The target is a bacterial HEPN domain-containing protein.

Target sequence: MNEKKLKAAISEAERFLSRAKELGKLLSEQEKKRIPGEIFYRDHFPKECGSVRRASMDLTRALSDLRRYD

Starting binder sequence: NPLFKFLSSELKKIVKEYNKTGKEPEAYNKFDALVSGFSDDTKDELWYALFFMIPNSNEAAWGPAYKVIEMVAKAQ

Here is the predicted structure of the unmutated complex.
């Protein structure tokens, strides 16, 4: 495990956490407004969801690289 | 619009390979290479569009994804 890979993993973890916290606020606000018995949930935060999901993939890759010996 | 045709074609290839293999990290690596020149906001929108395509094995249900791709192509 080298310093460059560790720094990259830390950077991606911070980016993921920041985006996840922002989406979490939006989801909490949406849940508070949910009508009981509502049968269809529509995704109201497509950009933010994509942002979190993409950051999660970047973090996964950085963590995978961190564990490799090459 | 040539960019729309290009993005639609390449994203379709990524989705079809993912549906065959189930390997999301490999699909993401190909996506990342495809979109490397776009802004973070654009990358986020395109990555999200794939999830409308991935769970829908029938291309007729890809309308929402194509709308996102069209918006991105027009904004460039």
């Amino acid at each position: 495990m080298n310093e460059k890979k560790l720094k990259a993993a830390i950077s991606e973890a911070e980016r993921f956490l920041s985006r996840a916290k922002e989406l979490g606020k939006l989801l909490s606000e949406q849940e508070k407004k949910r009508i009981p018995g509502e049968i269809f949930y529509r995704d109201h935060f497509p950009k933010e969801c994509g942002s979190v999901r993409r950051a999660s993939m970047d973090l996964t890759r950085a963590l995978s690289d961190l564990r490799r010996y090459d | 619009n040539p960019l729309f045709k290009f993005l639609s074609s390449e994203l379709k290839k990524i989705v079809k390979e993912y549906n065959k293999t189930g390997k999301e990290p490999e699909a993401y690596n190909k996506f990342d290479a495809l979109v490397s020149g776009f802004s973070d906001d654009t990358k986020d929108e395109l990555w999200y569009a794939l999830f409308f395509m991935i769970p829908n094995s029938n291309e007729a249900a890809w309308g929402p994804a194509y709308k996102v791709i069209e918006m991105v192509a027009k904004a460039q």

All structures and effects on binding are computed by a model that scores the interface, and none is measured.

## Round 1: Tyr28, Asn29 and Phe51

The binder receives threonine in place of Tyr28 and glutamine in place of Asn29 on helix 2, with glutamine in place of Phe51 on helix 3. The result is a predicted loss. Neither design is placed reliably on the target, so contacts cannot explain it, and the starting design remains the current lead.

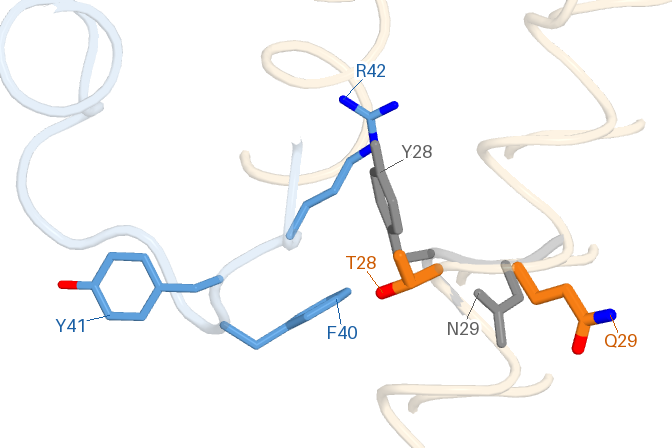
Threonine in place of Tyr28 and glutamine in place of Asn29, with the old binder overlaid on the new pose, showing old side chains in gray, new ones in orange and target Phe40, Tyr41 and Arg42 in blue. These views use one predicted model apiece and draw its polar contacts as dashes; the text follows the consensus of the predictions, so the two can differ.

## Round 2: Tyr28, Asp32 and Phe51

With leucine in place of Tyr28, asparagine in place of Asp32 on helix 2 and aspartate in place of Phe51, the binder's predicted affinity decreases. Its position stays uncertain, and the mutations are dropped.

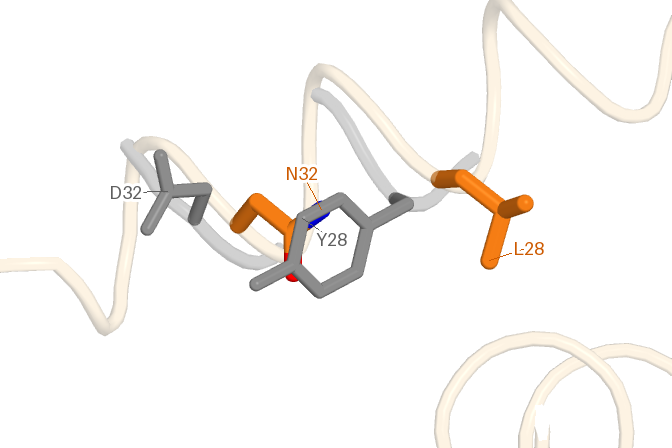
Leucine in place of Tyr28 and asparagine in place of Asp32, overlaid in the new pose, with no target residue near enough to draw.

## Round 3: Tyr28, Asp40 and Asp41

Asparagine in place of Tyr28 accompanies two mutations on binder helix 3, tryptophan in place of Asp40 and glutamate in place of Asp41. The variant is inferior by the score and is set aside, with no dependable structure to show why.

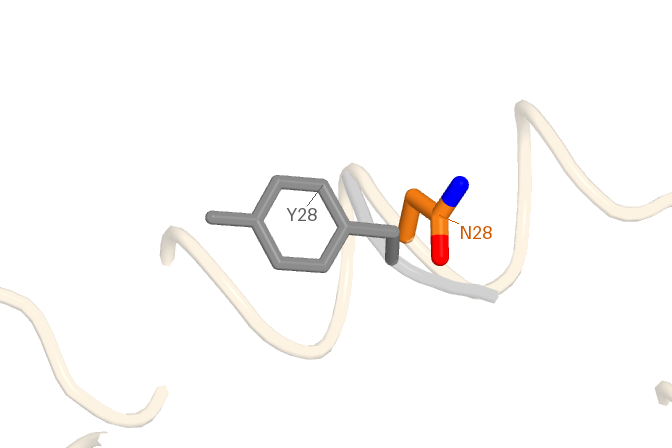
Asparagine in place of Tyr28, overlaid in the new pose, with no target residue in range.

## Round 4: Asp40, Asp41 and Lys43

On binder helix 3, glutamate in place of Asp40, tyrosine in place of Asp41 and alanine in place of Lys43 are together predicted to diminish binding. The interface is again unresolved, and the current lead stands.

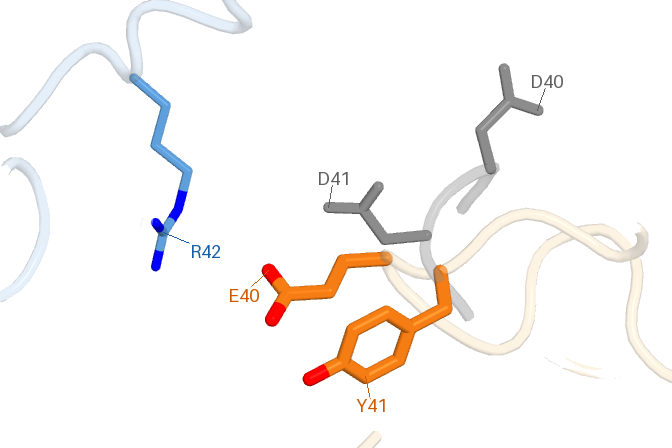
Glutamate in place of Asp40 and tyrosine in place of Asp41, overlaid in the new pose, with target Arg42.

## Round 5: Lys43

Tryptophan in place of the binder's Lys43 is predicted to be harmful and is not kept. A flexible cation becomes a bulky ring, but the pose is too uncertain to link this chemistry to the result.

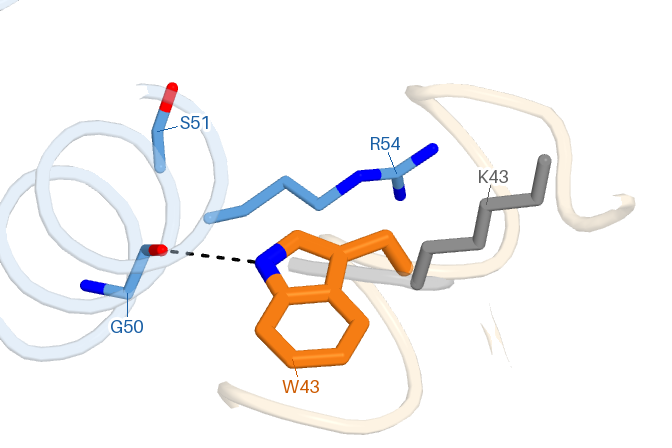
Tryptophan in place of Lys43, with target Gly50, Ser51 and Arg54.

## Round 6: Asp40 and Trp47

Glutamate in place of Asp40 and methionine in place of Trp47, both on binder helix 3, give a predicted loss. No trustworthy contacts account for it, and the pair is discarded.

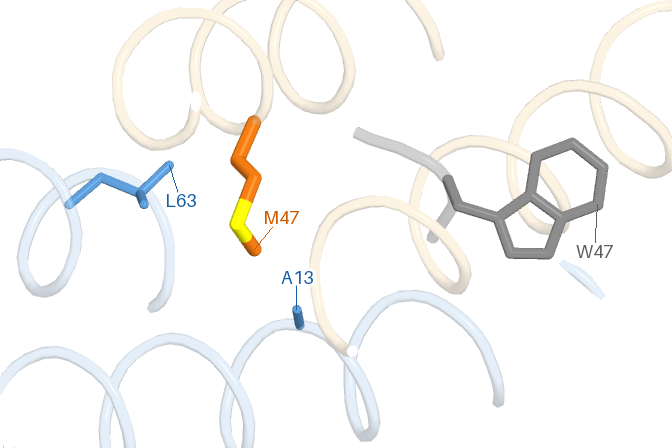
Methionine in place of Trp47, overlaid in the new pose, with target Ala13 and Leu63.

## Round 7: Asp40

Alone, glutamate in place of the binder's Asp40 leaves predicted affinity about the same. Contacts can now be read: Glu40 forms a salt bridge and a backbone hydrogen bond with target Arg54. The starting design remains the current lead, and the comparison suggests that the methionine was the liability in round 6.

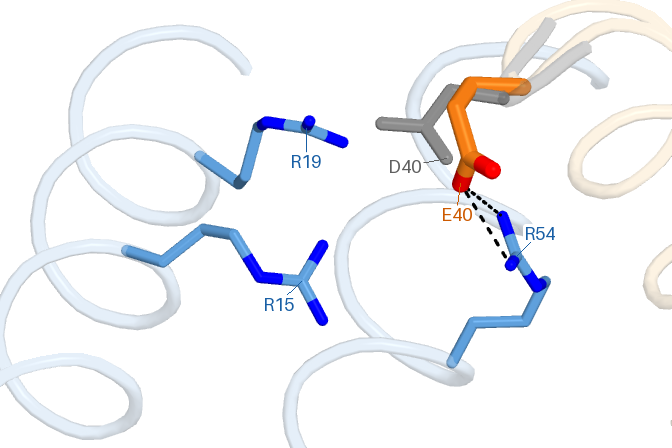
Glutamate in place of Asp40, with target Arg15, Arg19 and Arg54.

## Round 8: Pro25 and Phe52

Methionine in place of Pro25 on helix 2 and methionine in place of Phe52 on helix 3 are predicted to boost binding, and this variant becomes the current lead. Whereas the starting binder has no settled position, Met25 now lies against target Met57, Thr60 and Arg61, while Met52 only grazes target Asp43. Methionine suits a helix and offers a flexible nonpolar surface, so position 25 is the likelier contributor, although neither mutation is tested alone.

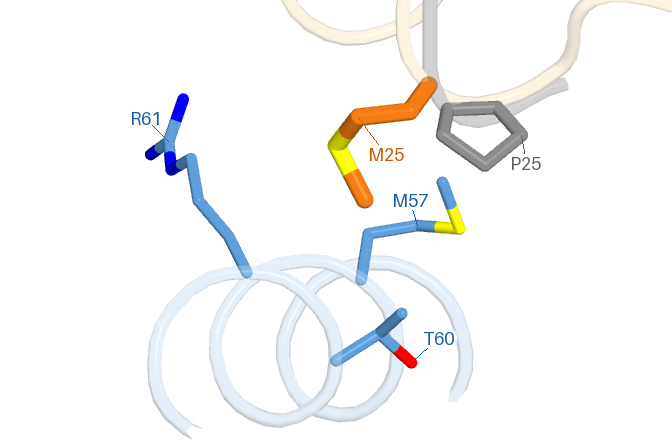
Methionine in place of Pro25, with target Met57, Thr60 and Arg61.

## Round 9: Glu45

With tyrosine in place of Glu45 on binder helix 3, predicted affinity increases greatly, and the mutation is carried forward. The glutamate rests against target Lys47 alone, whereas the tyrosine covers both Pro46 and Lys47. Binder Asp44 also gains contact with that lysine. The proline ring and the lysine's hydrocarbon stem probably form a surface better matched by an aromatic ring than by an acid, despite the nearby positive charge.

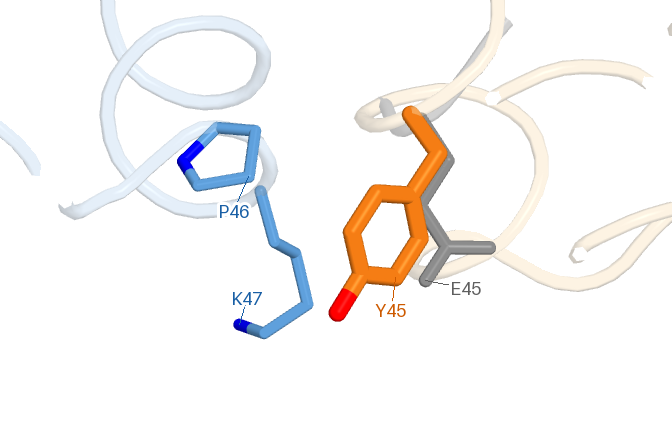
Tyrosine in place of Glu45, with target Pro46 and Lys47.

## Round 10: Asp40, Trp47 and Pro55

Binder helix 3 takes glutamate in place of Asp40, glycine in place of Trp47 and aspartate in place of Pro55. The combination is superior by the score and becomes the current lead. Asp40 only brushes target Arg19 and Arg54, but the longer Glu40 forms a salt bridge with Arg54. Asp55 pairs with target Arg53, where the proline has no consistent contact. Glycine gives up the tryptophan's packing against target Arg53, Arg54 and Met57, and makes only faint contact with Gly50 and Arg54.

Elsewhere, binder Glu24 gains a salt bridge with target Arg53, Tyr28 a hydrogen bond to the backbone of target Arg54, and Phe51 packing against target Met57. Binder Asp44 and Tyr48 lose contact with target Gly50 and Cys49, respectively. Removing the large ring may let the acids settle around the arginines, but the three contributions cannot be separated.

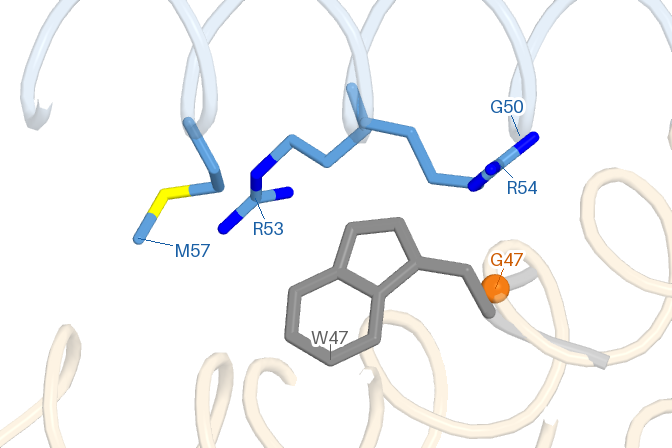
Glycine in place of Trp47, with target Gly50, Arg53, Arg54 and Met57.

## Round 11: Tyr28 and Glu40

Tryptophan in place of Tyr28 and tyrosine in place of Glu40 bring a large predicted loss, and neither is retained. Trp28 still lies against target Arg54 and Met57 and hydrogen-bonds to Asp58, but lacks the tyrosine's bond to the Arg54 backbone and its packing against Asp58. Tyr40 trades the salt bridge with Arg54 for a glancing contact.

Binder Glu24 also loses its salt bridge with target Arg53, and Met25 its contact with target Met57, although Tyr48 regains target Cys49. Disrupted polar pairing around the arginines is a plausible cause, and either mutation could contribute.

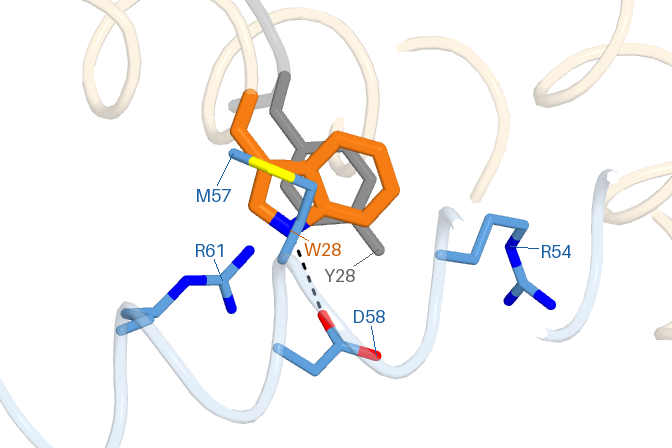
Tryptophan in place of Tyr28, with target Arg54, Met57, Asp58 and Arg61.

## Round 12: Glu40, Asp44 and Tyr45

Alanine in place of Glu40, isoleucine in place of Asp44 and tryptophan in place of Tyr45 are predicted to diminish binding sharply. In the current lead, which is kept, both helix 3 acids pair with target Arg54, Asp44 also hydrogen-bonds to target Ser51, and Tyr45 covers target Pro46 and Lys47. The variant can no longer be positioned reliably. Nonpolar side chains cannot replace those charge pairs, which may explain the result, though the larger ring could also interfere.

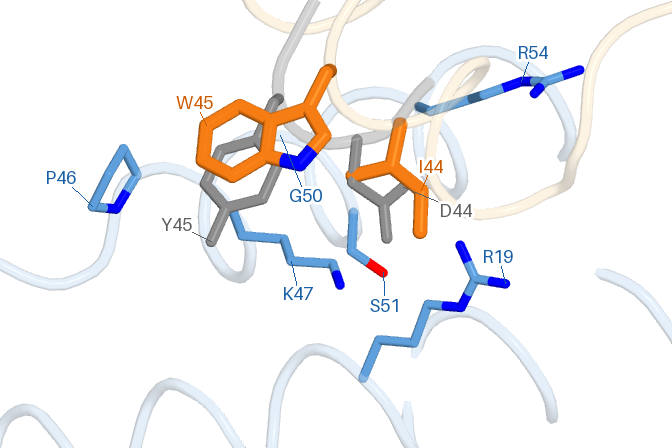
Isoleucine in place of Asp44 and tryptophan in place of Tyr45, with target residues including Pro46, Lys47, Ser51 and Arg54.

## Round 13: Phe31, Phe51 and Val68

The binder carries tyrosine in place of Phe31 on helix 2, glutamine in place of Phe51 and leucine in place of Val68 on helix 4. This set is predicted to be harmful and is dropped. Tyr31 and Leu68 preserve their predecessors' contacts with target Arg54 and Pro46, respectively. Gln51 stays against target Arg53 but no longer reaches Met57, and binder Asp55 loses its salt bridge with Arg53. These losses may outweigh the restored packing of binder Asp44 and Tyr48 against target Gly50 and Cys49.

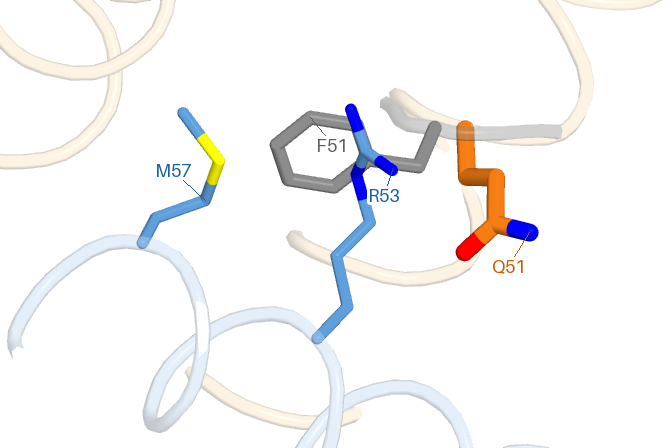
Glutamine in place of Phe51, with target Arg53 and Met57.

## Round 14: Asp32 and Asp44

Asparagine in place of Asp32 and serine in place of Asp44 are predicted to be harmless, leaving the current lead unchanged. Binder Asp32 pairs with target Arg61 but sits near the like-charged Asp58, so the neutral Asn32, which scarcely meets Arg61, may shed attraction and repulsion together. Ser44 still rests against target Lys47 and Ser51, loses the hydrogen bond to Ser51, and exchanges the Arg54 salt bridge for a hydrogen bond. Binder Phe31 loses contact with Arg54. A small polar residue appears adequate at position 44 in this combination.

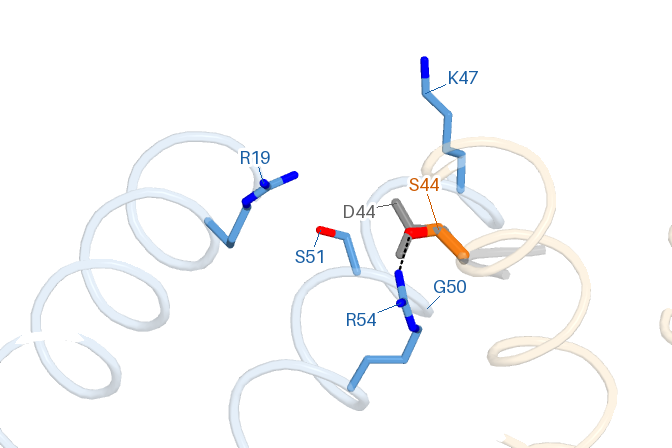
Serine in place of Asp44, with target Arg19, Lys47, Gly50, Ser51 and Arg54.

## Round 15: Glu24

Tyrosine in place of Glu24 on binder helix 2 is about level with the current lead by the score and is not adopted. Both side chains lie against target Met57, and a hydrogen bond to target Arg53 replaces the salt bridge. The position seems to accept a polar partner for the arginine with or without a charge.

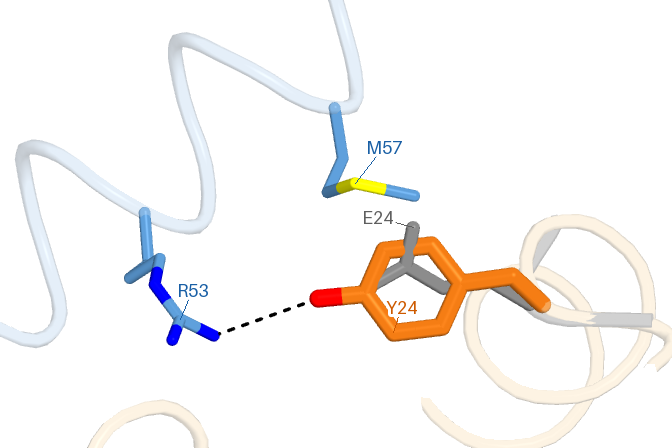
Tyrosine in place of Glu24, with target Arg53 and Met57.

## Round 16: Met25, Tyr28 and Tyr45

With glutamate in place of Met25, glutamate in place of Tyr28 and leucine in place of Tyr45, the binder's predicted affinity decreases steeply. The original side chains pack along the target from Arg54 to Arg61 and over Pro46 and Lys47, whereas the variant has no dependable pose and is rejected. Loss of this packing, with new negative charge near target Asp58, is a reasonable but unconfirmed explanation.

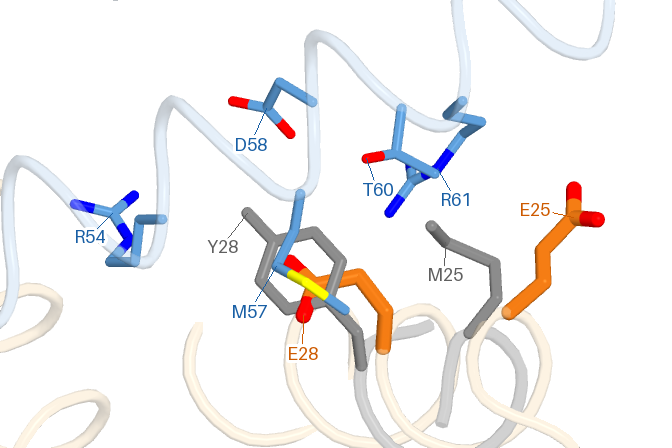
Glutamate in place of both Met25 and Tyr28, with target Arg54, Met57, Asp58, Thr60 and Arg61.

## What the predictions favor

The best design overall comes from round 10 and carries Met25, Glu40, Tyr45, Gly47, Met52 and Asp55. It is far superior to the start by the score, and its interface is modelled with confidence.

Final binder sequence: NPLFKFLSSELKKIVKEYNKTGKEMEAYNKFDALVSGFSEDTKDYLGYALFMMIDNSNEAAWGPAYKVIEMVAKAQ

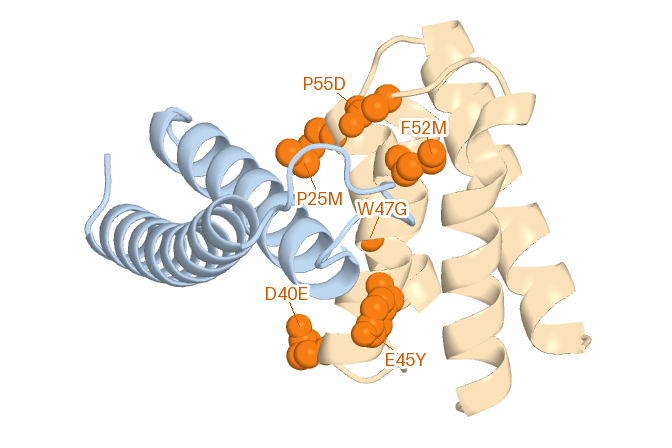
The final complex, with the target in pale blue, the binder in pale orange and side chains that differ from the start as orange spheres.

The predictions favor a binder that presents packing surfaces and acids on helices 2 and 3. The clearest preference is for tyrosine at position 45, over target Pro46 and Lys47, with binder Tyr48 and Val68 also meeting the proline and Asp41 pairing with the lysine. Around target Met57, the favored binder residues are a nonpolar Met25 and Phe51, and a Tyr28 that both packs and hydrogen-bonds. Acids at binder positions 24 and 55 complement target Arg53, and those at 40 and 44 complement Arg54, although hydrogen-bonding substitutes are tolerated at 24 and 44. Binder position 47 can be as small as glycine when Glu40 and Asp55 accompany it.

The changes to avoid, inferred from combined mutations, are replacing Tyr28, making the contacts at positions 25 and 51 polar, and exchanging the acids that face target Arg54 for nonpolar or aromatic side chains.